# Shaping a nanobody against Arabidopsis TCHQD

TCHQD is a glutathione S-transferase family protein from *Arabidopsis thaliana*. The site of interest is a mostly helical surface where glutamates and arginines mix with a few hydrophobic side chains.

Target sequence: MQLYHHPYSIDSQRVRLALEEKGIDYTSYHVNPITGKHMDPSFFRMNPNAKLPVFRNGSHIILDTIEIIEYLERIAEVSSGIEDATFNREVVEWMRKIREWESKLFTLAHIPDNRRLYVSKFLRMVVIARMAESPDLASAYHRKLREAYDTEDKLKDPGALRRSKDHLLRLLDEVETKLEGTTYLAGNEFSMADVMLIPVLARLSLLDLEEEYISSRKNLAEYWALVRRRPSYKKVIGRYFNGWRKYATLVKTWMFVRVRSLLRKY

Starting nanobody, 123 residues: QVQLQESGGGLVQPGGSLRLSCAASGFTFSSYAMSWVRQAPGEGREWVSSISGSGGSTYYADSVKGRFTIARDNVKNTLYLLMDSLKSDDTAVYYCARDYRYSGDYKEYFDYWGQGTQVTVSS

Backbone model:
Amino acid sequence: MQLYHHPYSIDSQRVRLALEEKGIDYTSYHVNPITGKHMDPSFFRMNPNAKLPVFRNGSHIILDTIEIIEYLERIAEVSSGIEDATFNREVVEWMRKIREWESKLFTLAHIPDNRRLYVSKFLRMVVIARMAESPDLASAYHRKLREAYDTEDKLKDPGALRRSKDHLLRLLDEVETKLEGTTYLAGNEFSMADVMLIPVLARLSLLDLEEEYISSRKNLAEYWALVRRRPSYKKVIGRYFNGWRKYATLVKTWMFVRVRSLLRKY
Amino acid sequence: QVQLQESGGGLVQPGGSLRLSCAASGFTFSSYAMSWVRQAPGEGREWVSSISGSGGSTYYADSVKGRFTIARDNVKNTLYLLMDSLKSDDTAVYYCARDYRYSGDYKEYFDYWGQGTQVTVSS
Repeated sequence: MQLYHHPYSIDSQRVRLALEEKGIDYTSYHVNPITGKHMDPSFFRMNPNAKLPVFRNGSHIILDTIEIIEYLERIAEVSSGIEDATFNREVVEWMRKIREWESKLFTLAHIPDNRRLYVSKFLRMVVIARMAESPDLASAYHRKLREAYDTEDKLKDPGALRRSKDHLLRLLDEVETKLEGTTYLAGNEFSMADVMLIPVLARLSLLDLEEEYISSRKNLAEYWALVRRRPSYKKVIGRYFNGWRKYATLVKTWMFVRVRSLLRKY
Repeated sequence: QVQLQESGGGLVQPGGSLRLSCAASGFTFSSYAMSWVRQAPGEGREWVSSISGSGGSTYYADSVKGRFTIARDNVKNTLYLLMDSLKSDDTAVYYCARDYRYSGDYKEYFDYWGQGTQVTVSS
């Protein structure tokens, strides 16, 4: 089993948490989306939406996070002979609800404009170069280019940003209320609903927003402290939030983008 | 409220083609797997085909594989079944069904159904 992902991608973290909690072995391939490597023609043919993660088991390729998690649930059921984890309606409803919050717009709104625009320009130039190099993929690359412009337009719209924040606040209030009665999101046992939620909370921590969004909610704060003690969290997320790995990733990515931009070699 | 409305059925000769449509409303269409299920006269329901919420994964019963194509348009909230090389054995009422799950690879979690559209392949 192979996973193409990035350690700081929310959806990559979701799939990796699921793999670790189920004890499923996989081969990890890091693909940094800020460098534009996810737009290389060979990767793009496998993944025409250019989204991470990409899960592969032999010739079977799964691109959607919830599809991947449901696939992993079935593999675990067959191996153990225990049914029902993927059939729990409350878990599935939480997974769907949590996915509906658009983390990309929220994240980009908390990045300094000059860095965001520089990287955005770089990525648009990469897409244009790939369109010229691979005419058979031009329609799909053009769609990605249009998506990039649409995202930039949303970032200029204060109403869109406010709606994203209000959506997150409503989601966290629902979680806070649920956690009054249960240890974990879908009951007293850890489930794939928690796998979907934990990377959202980790993103808030990465953006220095814990105090505003997590600590202000007593049950959520206790939950957050609890889940960070899990071995899966430490391996998938905690390991990459220490200063050395975070700093090294930032420097390497920034140098790559700067050098490629200066040389005009996209 | 969830609504599923099938259309496009009719009478066709063997070897003919039909395209079924299912208009969906009252829910976030792209968040659910969708399926076609058919029921021949005097028989139980038979799963035909499924498609994941994104449309990235498709599944077919062995009896229709290579002849039928499932598709979805998440902008128009419409599910399709393109049926080619139709046989008399394909005569049935065809139902659009919503899978409670996202992937659609298990067909046992249908929570909403349409009214059905009749397909008749006359020999």

Every structure and binding verdict here comes from computation rather than experiment. Residues are numbered sequentially along each chain, not by an antibody scheme.

In the starting model, serines in the binder's second binding loop, CDR2, hydrogen-bond to target Glu67, while CDR1 rests against target Arg96. CDR3 lays Tyr100 and Tyr102 on the helices, and its Asp105 and Asp111 form salt bridges with target Arg74 and Arg89, respectively. Each trial mutates the best design so far, the incumbent, and is judged against it.

## The loops facing target Glu67 and Arg74

Q: What is the verdict on aspartate 105 to serine with glutamate 108 to proline, both in CDR3: tighter, looser or the same?

A: Looser, in the prediction. Binder Glu108 has no stable contact to lose, but Asp105 pairs with target Arg74, and serine may offer too little in its place. The mutant cannot be placed reliably, so the starting design stays.

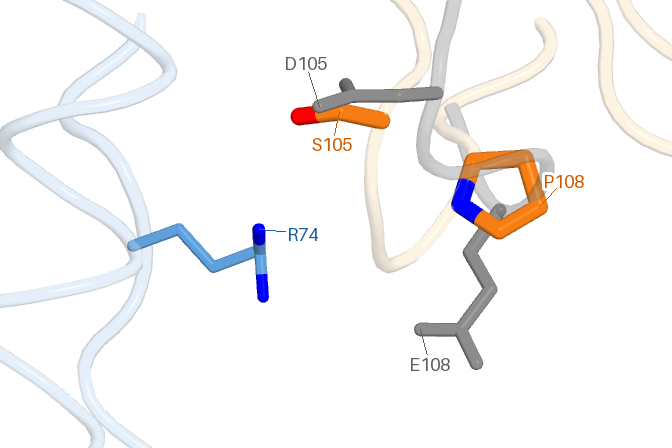
Aspartate 105 to serine and glutamate 108 to proline with target Arg74, showing old side chains in gray, new ones in orange and target residues in blue. The close-ups each come from a single predicted structure, whose polar contacts are dashed; the discussion ignores those that don't recur across predictions.

Q: With serine 31 to arginine, glycine 53 to asparagine, serine 54 to tyrosine and tyrosine 100 to aspartate, is the complex more or less stable?

A: About equally stable, as modelled, but in a different pose. Binder residue 31 leaves target Arg96 for a salt bridge with Glu77, the backbones of binder Asn53 and Tyr54 bond to target Glu70, and the new ring meets target Glu70, Glu73 and Phe87. These gains may offset binder position 100 losing its contacts. The incumbent stays.

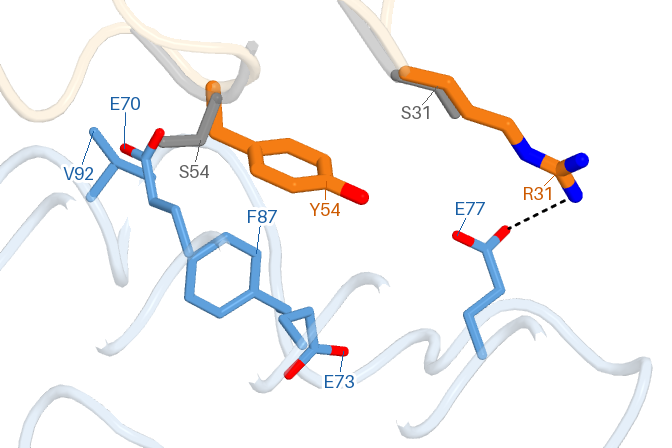
Serine 54 to tyrosine and serine 31 to arginine with target Glu70, Glu73, Glu77 and Phe87, the old binder overlaid on the new pose.

Q: Are serine 54 to tyrosine, aspartate 105 to serine and lysine 107 to aspartate beneficial together?

A: No, they are predicted to be detrimental and are dropped. They remove side chains that bond to target Glu67 and Arg74, while binder Lys107 has no regular partner. No dependable pose shows what the replacements do.

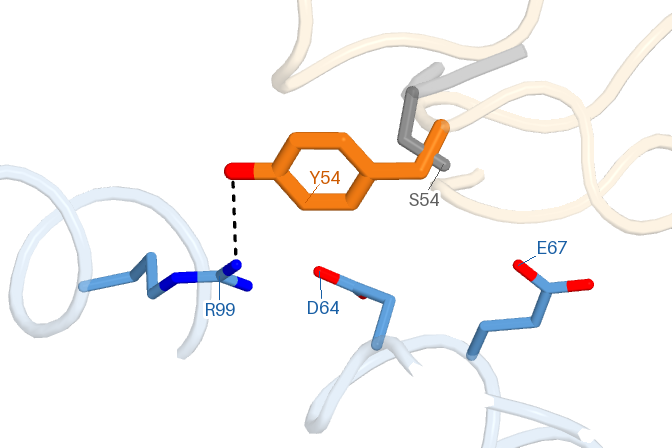
Serine 54 to tyrosine with target Asp64, Glu67 and Arg99.

Q: Would serine 54 to arginine, again with aspartate 105 to serine and lysine 107 to aspartate, give a better binder?

A: No, a worse one is expected. Arginine might seem a natural partner for target Glu67, but the model finds no convincing placement. The incumbent stands.

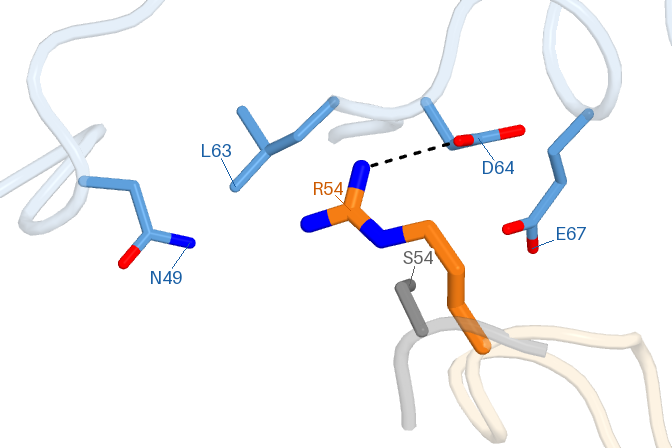
Serine 54 to arginine with target Asn49, Leu63, Asp64 and Glu67.

Q: How do tyrosine 102 to tryptophan, aspartate 105 to serine and lysine 107 to aspartate affect affinity?

A: Predicted affinity falls sharply, and the set is discarded. Binder Tyr102 nestles among target Asp64, Ile66, Glu67 and Arg99 and hydrogen-bonds to Asp64. A larger ring may not fit, though the uncertain pose and companion mutations leave the cause open.

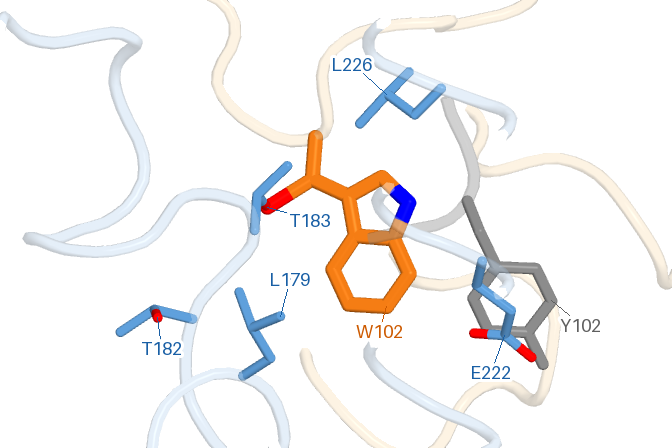
Tyrosine 102 to tryptophan with target Leu179, Thr182, Thr183, Glu222 and Leu226, the old binder overlaid on the new pose.

Q: Is binding tighter, looser or the same with serine 35 to asparagine, glycine 53 to serine, aspartate 105 to tryptophan, glutamate 108 to proline and tyrosine 112 to serine?

A: Tighter, as computed, and this becomes the incumbent. Binder Ser53 adds hydrogen bonding to target Glu67, and binder Trp105 trades the salt bridge for packing against target Tyr71 and Arg74. The other mutated residues make no lasting contact. The gains plausibly outweigh binder Ser57 losing its bond to target Glu67 and binder Tyr102 leaving target Asp64 for Arg96, but no single mutation can take the credit.

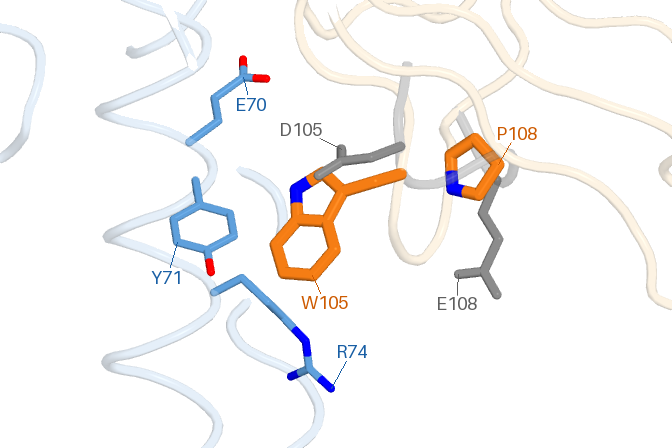
Aspartate 105 to tryptophan and glutamate 108 to proline with target Glu70, Tyr71 and Arg74.

## Along the helix bearing target Arg89 and Arg96

Q: Do serine 31 to aspartate and asparagine 35 to serine, both in CDR1, make the complex more or less stable?

A: Probably less stable in the model, so neither is kept. Binder Asp31 still leans on target Arg96 but sits near target Glu100, where like charges may repel. Binder position 35 makes no consistent contact either way.

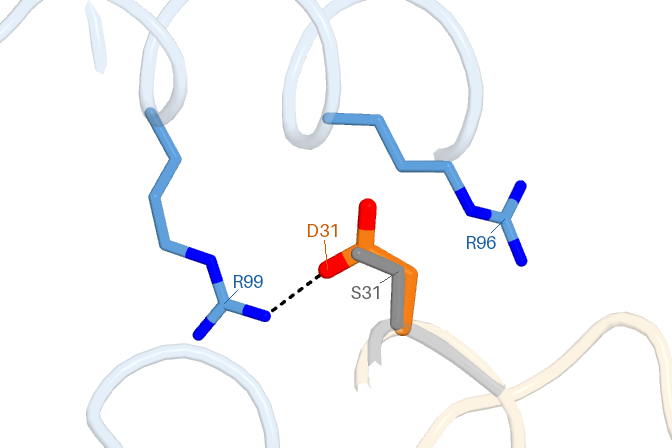
Serine 31 to aspartate with target Arg96 and Arg99.

Q: Does binding benefit from glycine 56 to serine, serine 57 to threonine, threonine 58 to isoleucine, tyrosine 100 to tryptophan and glycine 104 to serine?

A: Yes, a benefit is predicted, and all are carried forward. Binder Ser56 joins the hydroxyls around target Glu67. The broader ring of binder Trp100 keeps target Arg89 and Val92 and also reaches Phe87 and Asn88. Either could contribute, while the other new residues make little or no contact. Meanwhile, binder Trp105 slips off target Arg74.

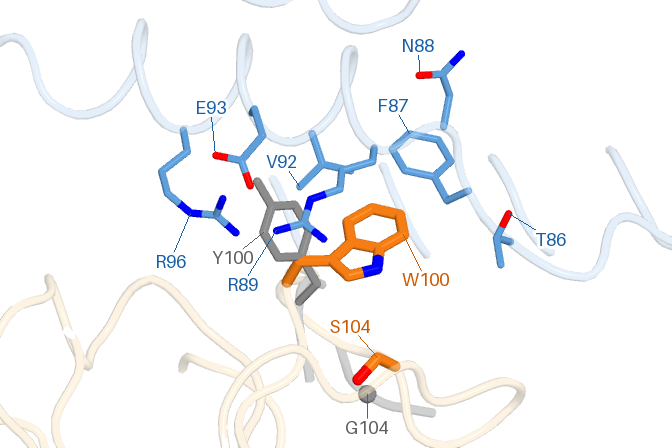
Tyrosine 100 to tryptophan and glycine 104 to serine with target Phe87, Asn88, Arg89, Val92 and Arg96.

Q: Would aspartate 111 to tyrosine alone give a better binder?

A: No, the prediction is far worse, and Asp111 stays. The tyrosine lies against target Arg89 but cannot form the salt bridge. The pose shifts, and binder Ser31 and Trp100 lose some packing. This suggests that the arginine needs an opposite charge more than a ring.

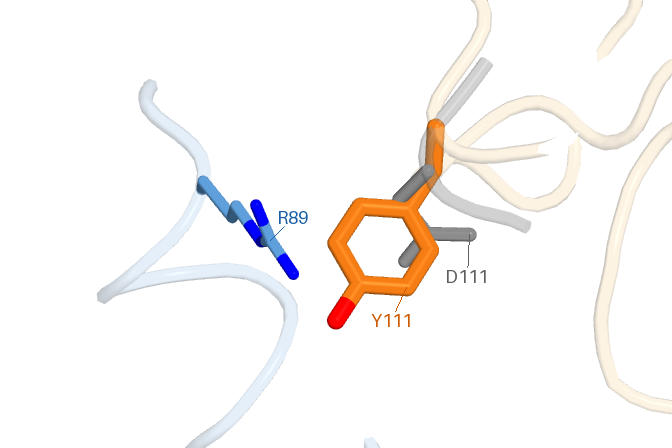
Aspartate 111 to tyrosine with target Arg89.

## CDR3 across the helices

Q: What do tryptophan 105 to tyrosine, tyrosine 106 to tryptophan and tyrosine 109 to glutamate do to affinity?

A: Computed affinity rises greatly, making a new incumbent. Binder Trp105 has no firm contact by now, whereas Tyr105 hydrogen-bonds to target His60, lies against Glu70, Tyr71 and Arg74, and bonds to that arginine through its backbone.

Binder Trp106 keeps the old tyrosine's contact with target Arg74, spreads over Glu70, Glu73 and Phe87, and hydrogen-bonds to Glu77. Binder Glu109 turns an idle position into a salt bridge with target Arg89. Rings that both pack and donate hydrogen bonds seem to suit these long charged side chains, though the mutations' shares cannot be separated.

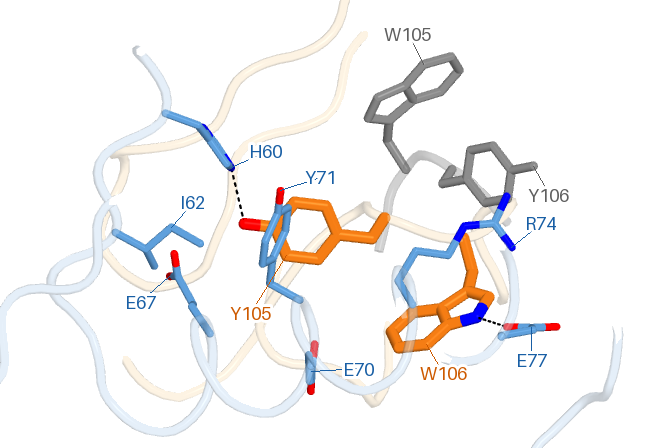
Tryptophan 105 to tyrosine and tyrosine 106 to tryptophan with target His60, Glu70, Tyr71, Arg74 and Glu77, the old binder overlaid on the new pose.

Q: What is the verdict on tryptophan 100 to glutamine: tighter, looser or the same?

A: Much looser, as predicted, so Trp100 remains. Its ring covers target Asn88, Arg89 and Val92, and with glutamine no trustworthy pose emerges. This binding mode likely depends on a broad ring here, since the earlier Asp100 design holds level only with other mutations and another pose.

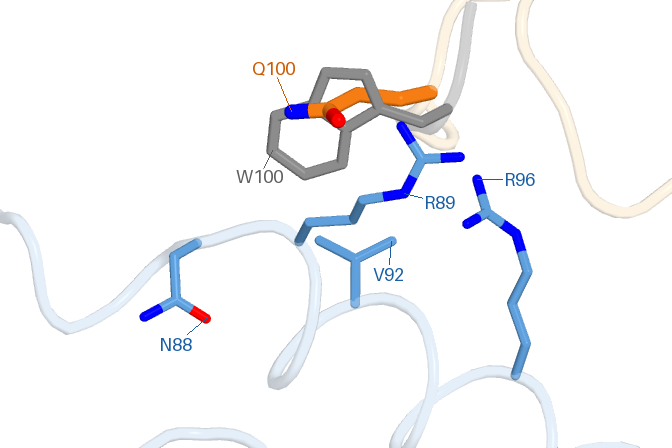
Tryptophan 100 to glutamine with target Asn88, Arg89, Val92 and Arg96.

## CDR2 and its neighbors around target Glu67

Q: Is the complex more or less stable with serine 56 to tyrosine, isoleucine 58 to threonine and serine 104 to asparagine?

A: About equally stable by computation, so the incumbent stays. Binder residue 56 exchanges its hydrogen bond to target Glu67 for packing against Leu63, perhaps an even trade. The other mutated positions remain without stable partners.

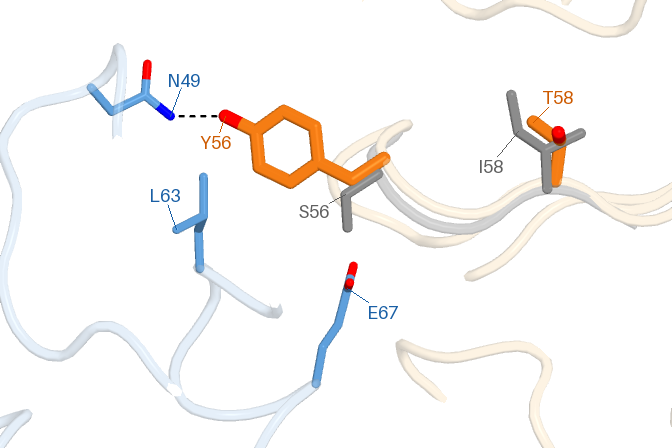
Serine 56 to tyrosine and isoleucine 58 to threonine with target Asn49, Leu63 and Glu67.

Q: Are serine 52 to tyrosine and tyrosine 102 to phenylalanine beneficial?

A: No, they are strongly detrimental in the model and are dropped. Binder Tyr52 touches target Glu67 without the serine's hydrogen bond, and binder Ser56 and Tyr105 lose their bonds to target Glu67 and His60. Binder Phe102 retains the tyrosine's contacts, which hints at crowding in CDR2, though the missing hydroxyl at 102 may also matter.

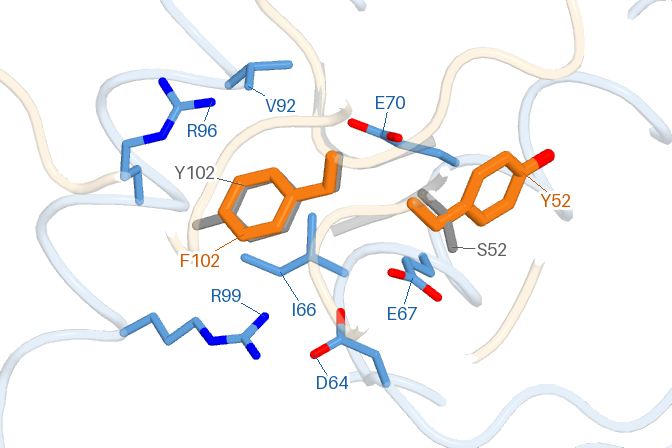
Tyrosine 102 to phenylalanine and serine 52 to tyrosine with target Ile66, Glu67, Glu70, Val92, Arg96 and Arg99.

Q: Would serine 53 to threonine, serine 56 to glycine and isoleucine 58 to threonine give a better binder?

A: No, a worse one is predicted, and the incumbent stands. Binder Thr53 preserves the bonding to target Glu67, and binder residue 58 remains uninvolved. Gly56 loses its bond and, unlike tyrosine there, supplies no packing instead, which may explain the decline.

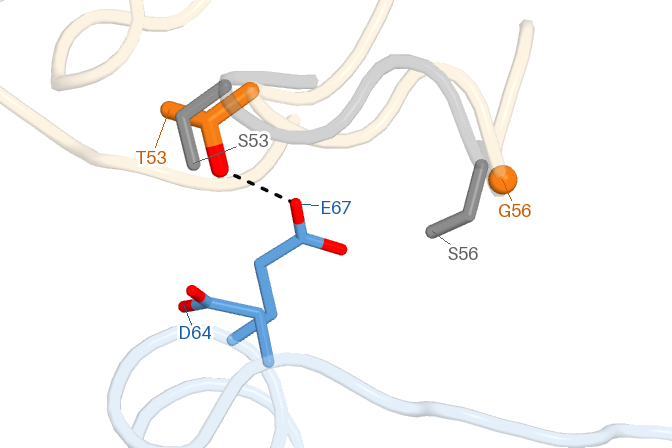
Serine 53 to threonine and serine 56 to glycine with target Asp64 and Glu67.

## The whole interface

The best design is the one that introduces Tyr105, Trp106 and Glu109. It also carries Asn35, Ser53, Ser56, Thr57, Ile58, Trp100, Ser104, Pro108 and Ser112 from earlier trials. Its interface is confidently modelled, and its predicted binding is far better than the starting design's.

Final sequence: QVQLQESGGGLVQPGGSLRLSCAASGFTFSSYAMNWVRQAPGEGREWVSSISSSGSTIYYADSVKGRFTIARDNVKNTLYLLMDSLKSDDTAVYYCARDWRYSSYWKPEFDSWGQGTQVTVSS

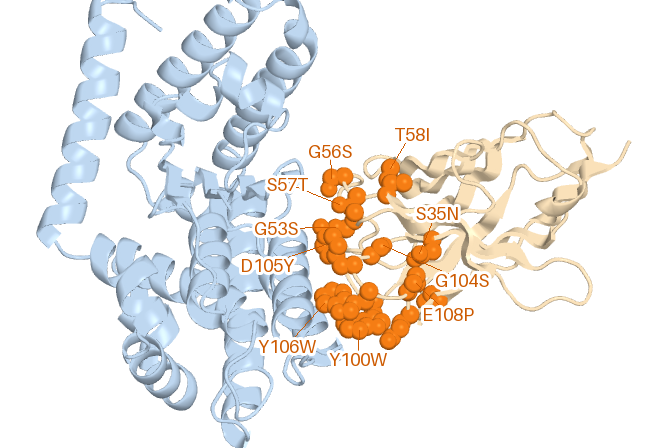
The final complex, with the target in pale blue, the binder in pale orange and side chains that differ from the start as orange spheres.

The predictions favor small hydroxyl side chains at binder positions 52, 53, 54 and 56 around target Glu67, and at 103 beside target Glu70. They favor aromatic rings in CDR3: Trp100 and Tyr102 against target Val92 and its neighbors, and Tyr105 and Trp106 around target Arg74. They also favor an acidic partner for target Arg89, supplied earlier by binder Asp111 and finally by Glu109.

They argue against glutamine at binder position 100 and against replacing that acidic partner with a ring. Less certainly, because these mutations come in groups, they disfavor bulk at 52, tryptophan at 102, serine at 105, glycine at 56 and a negative charge at 31.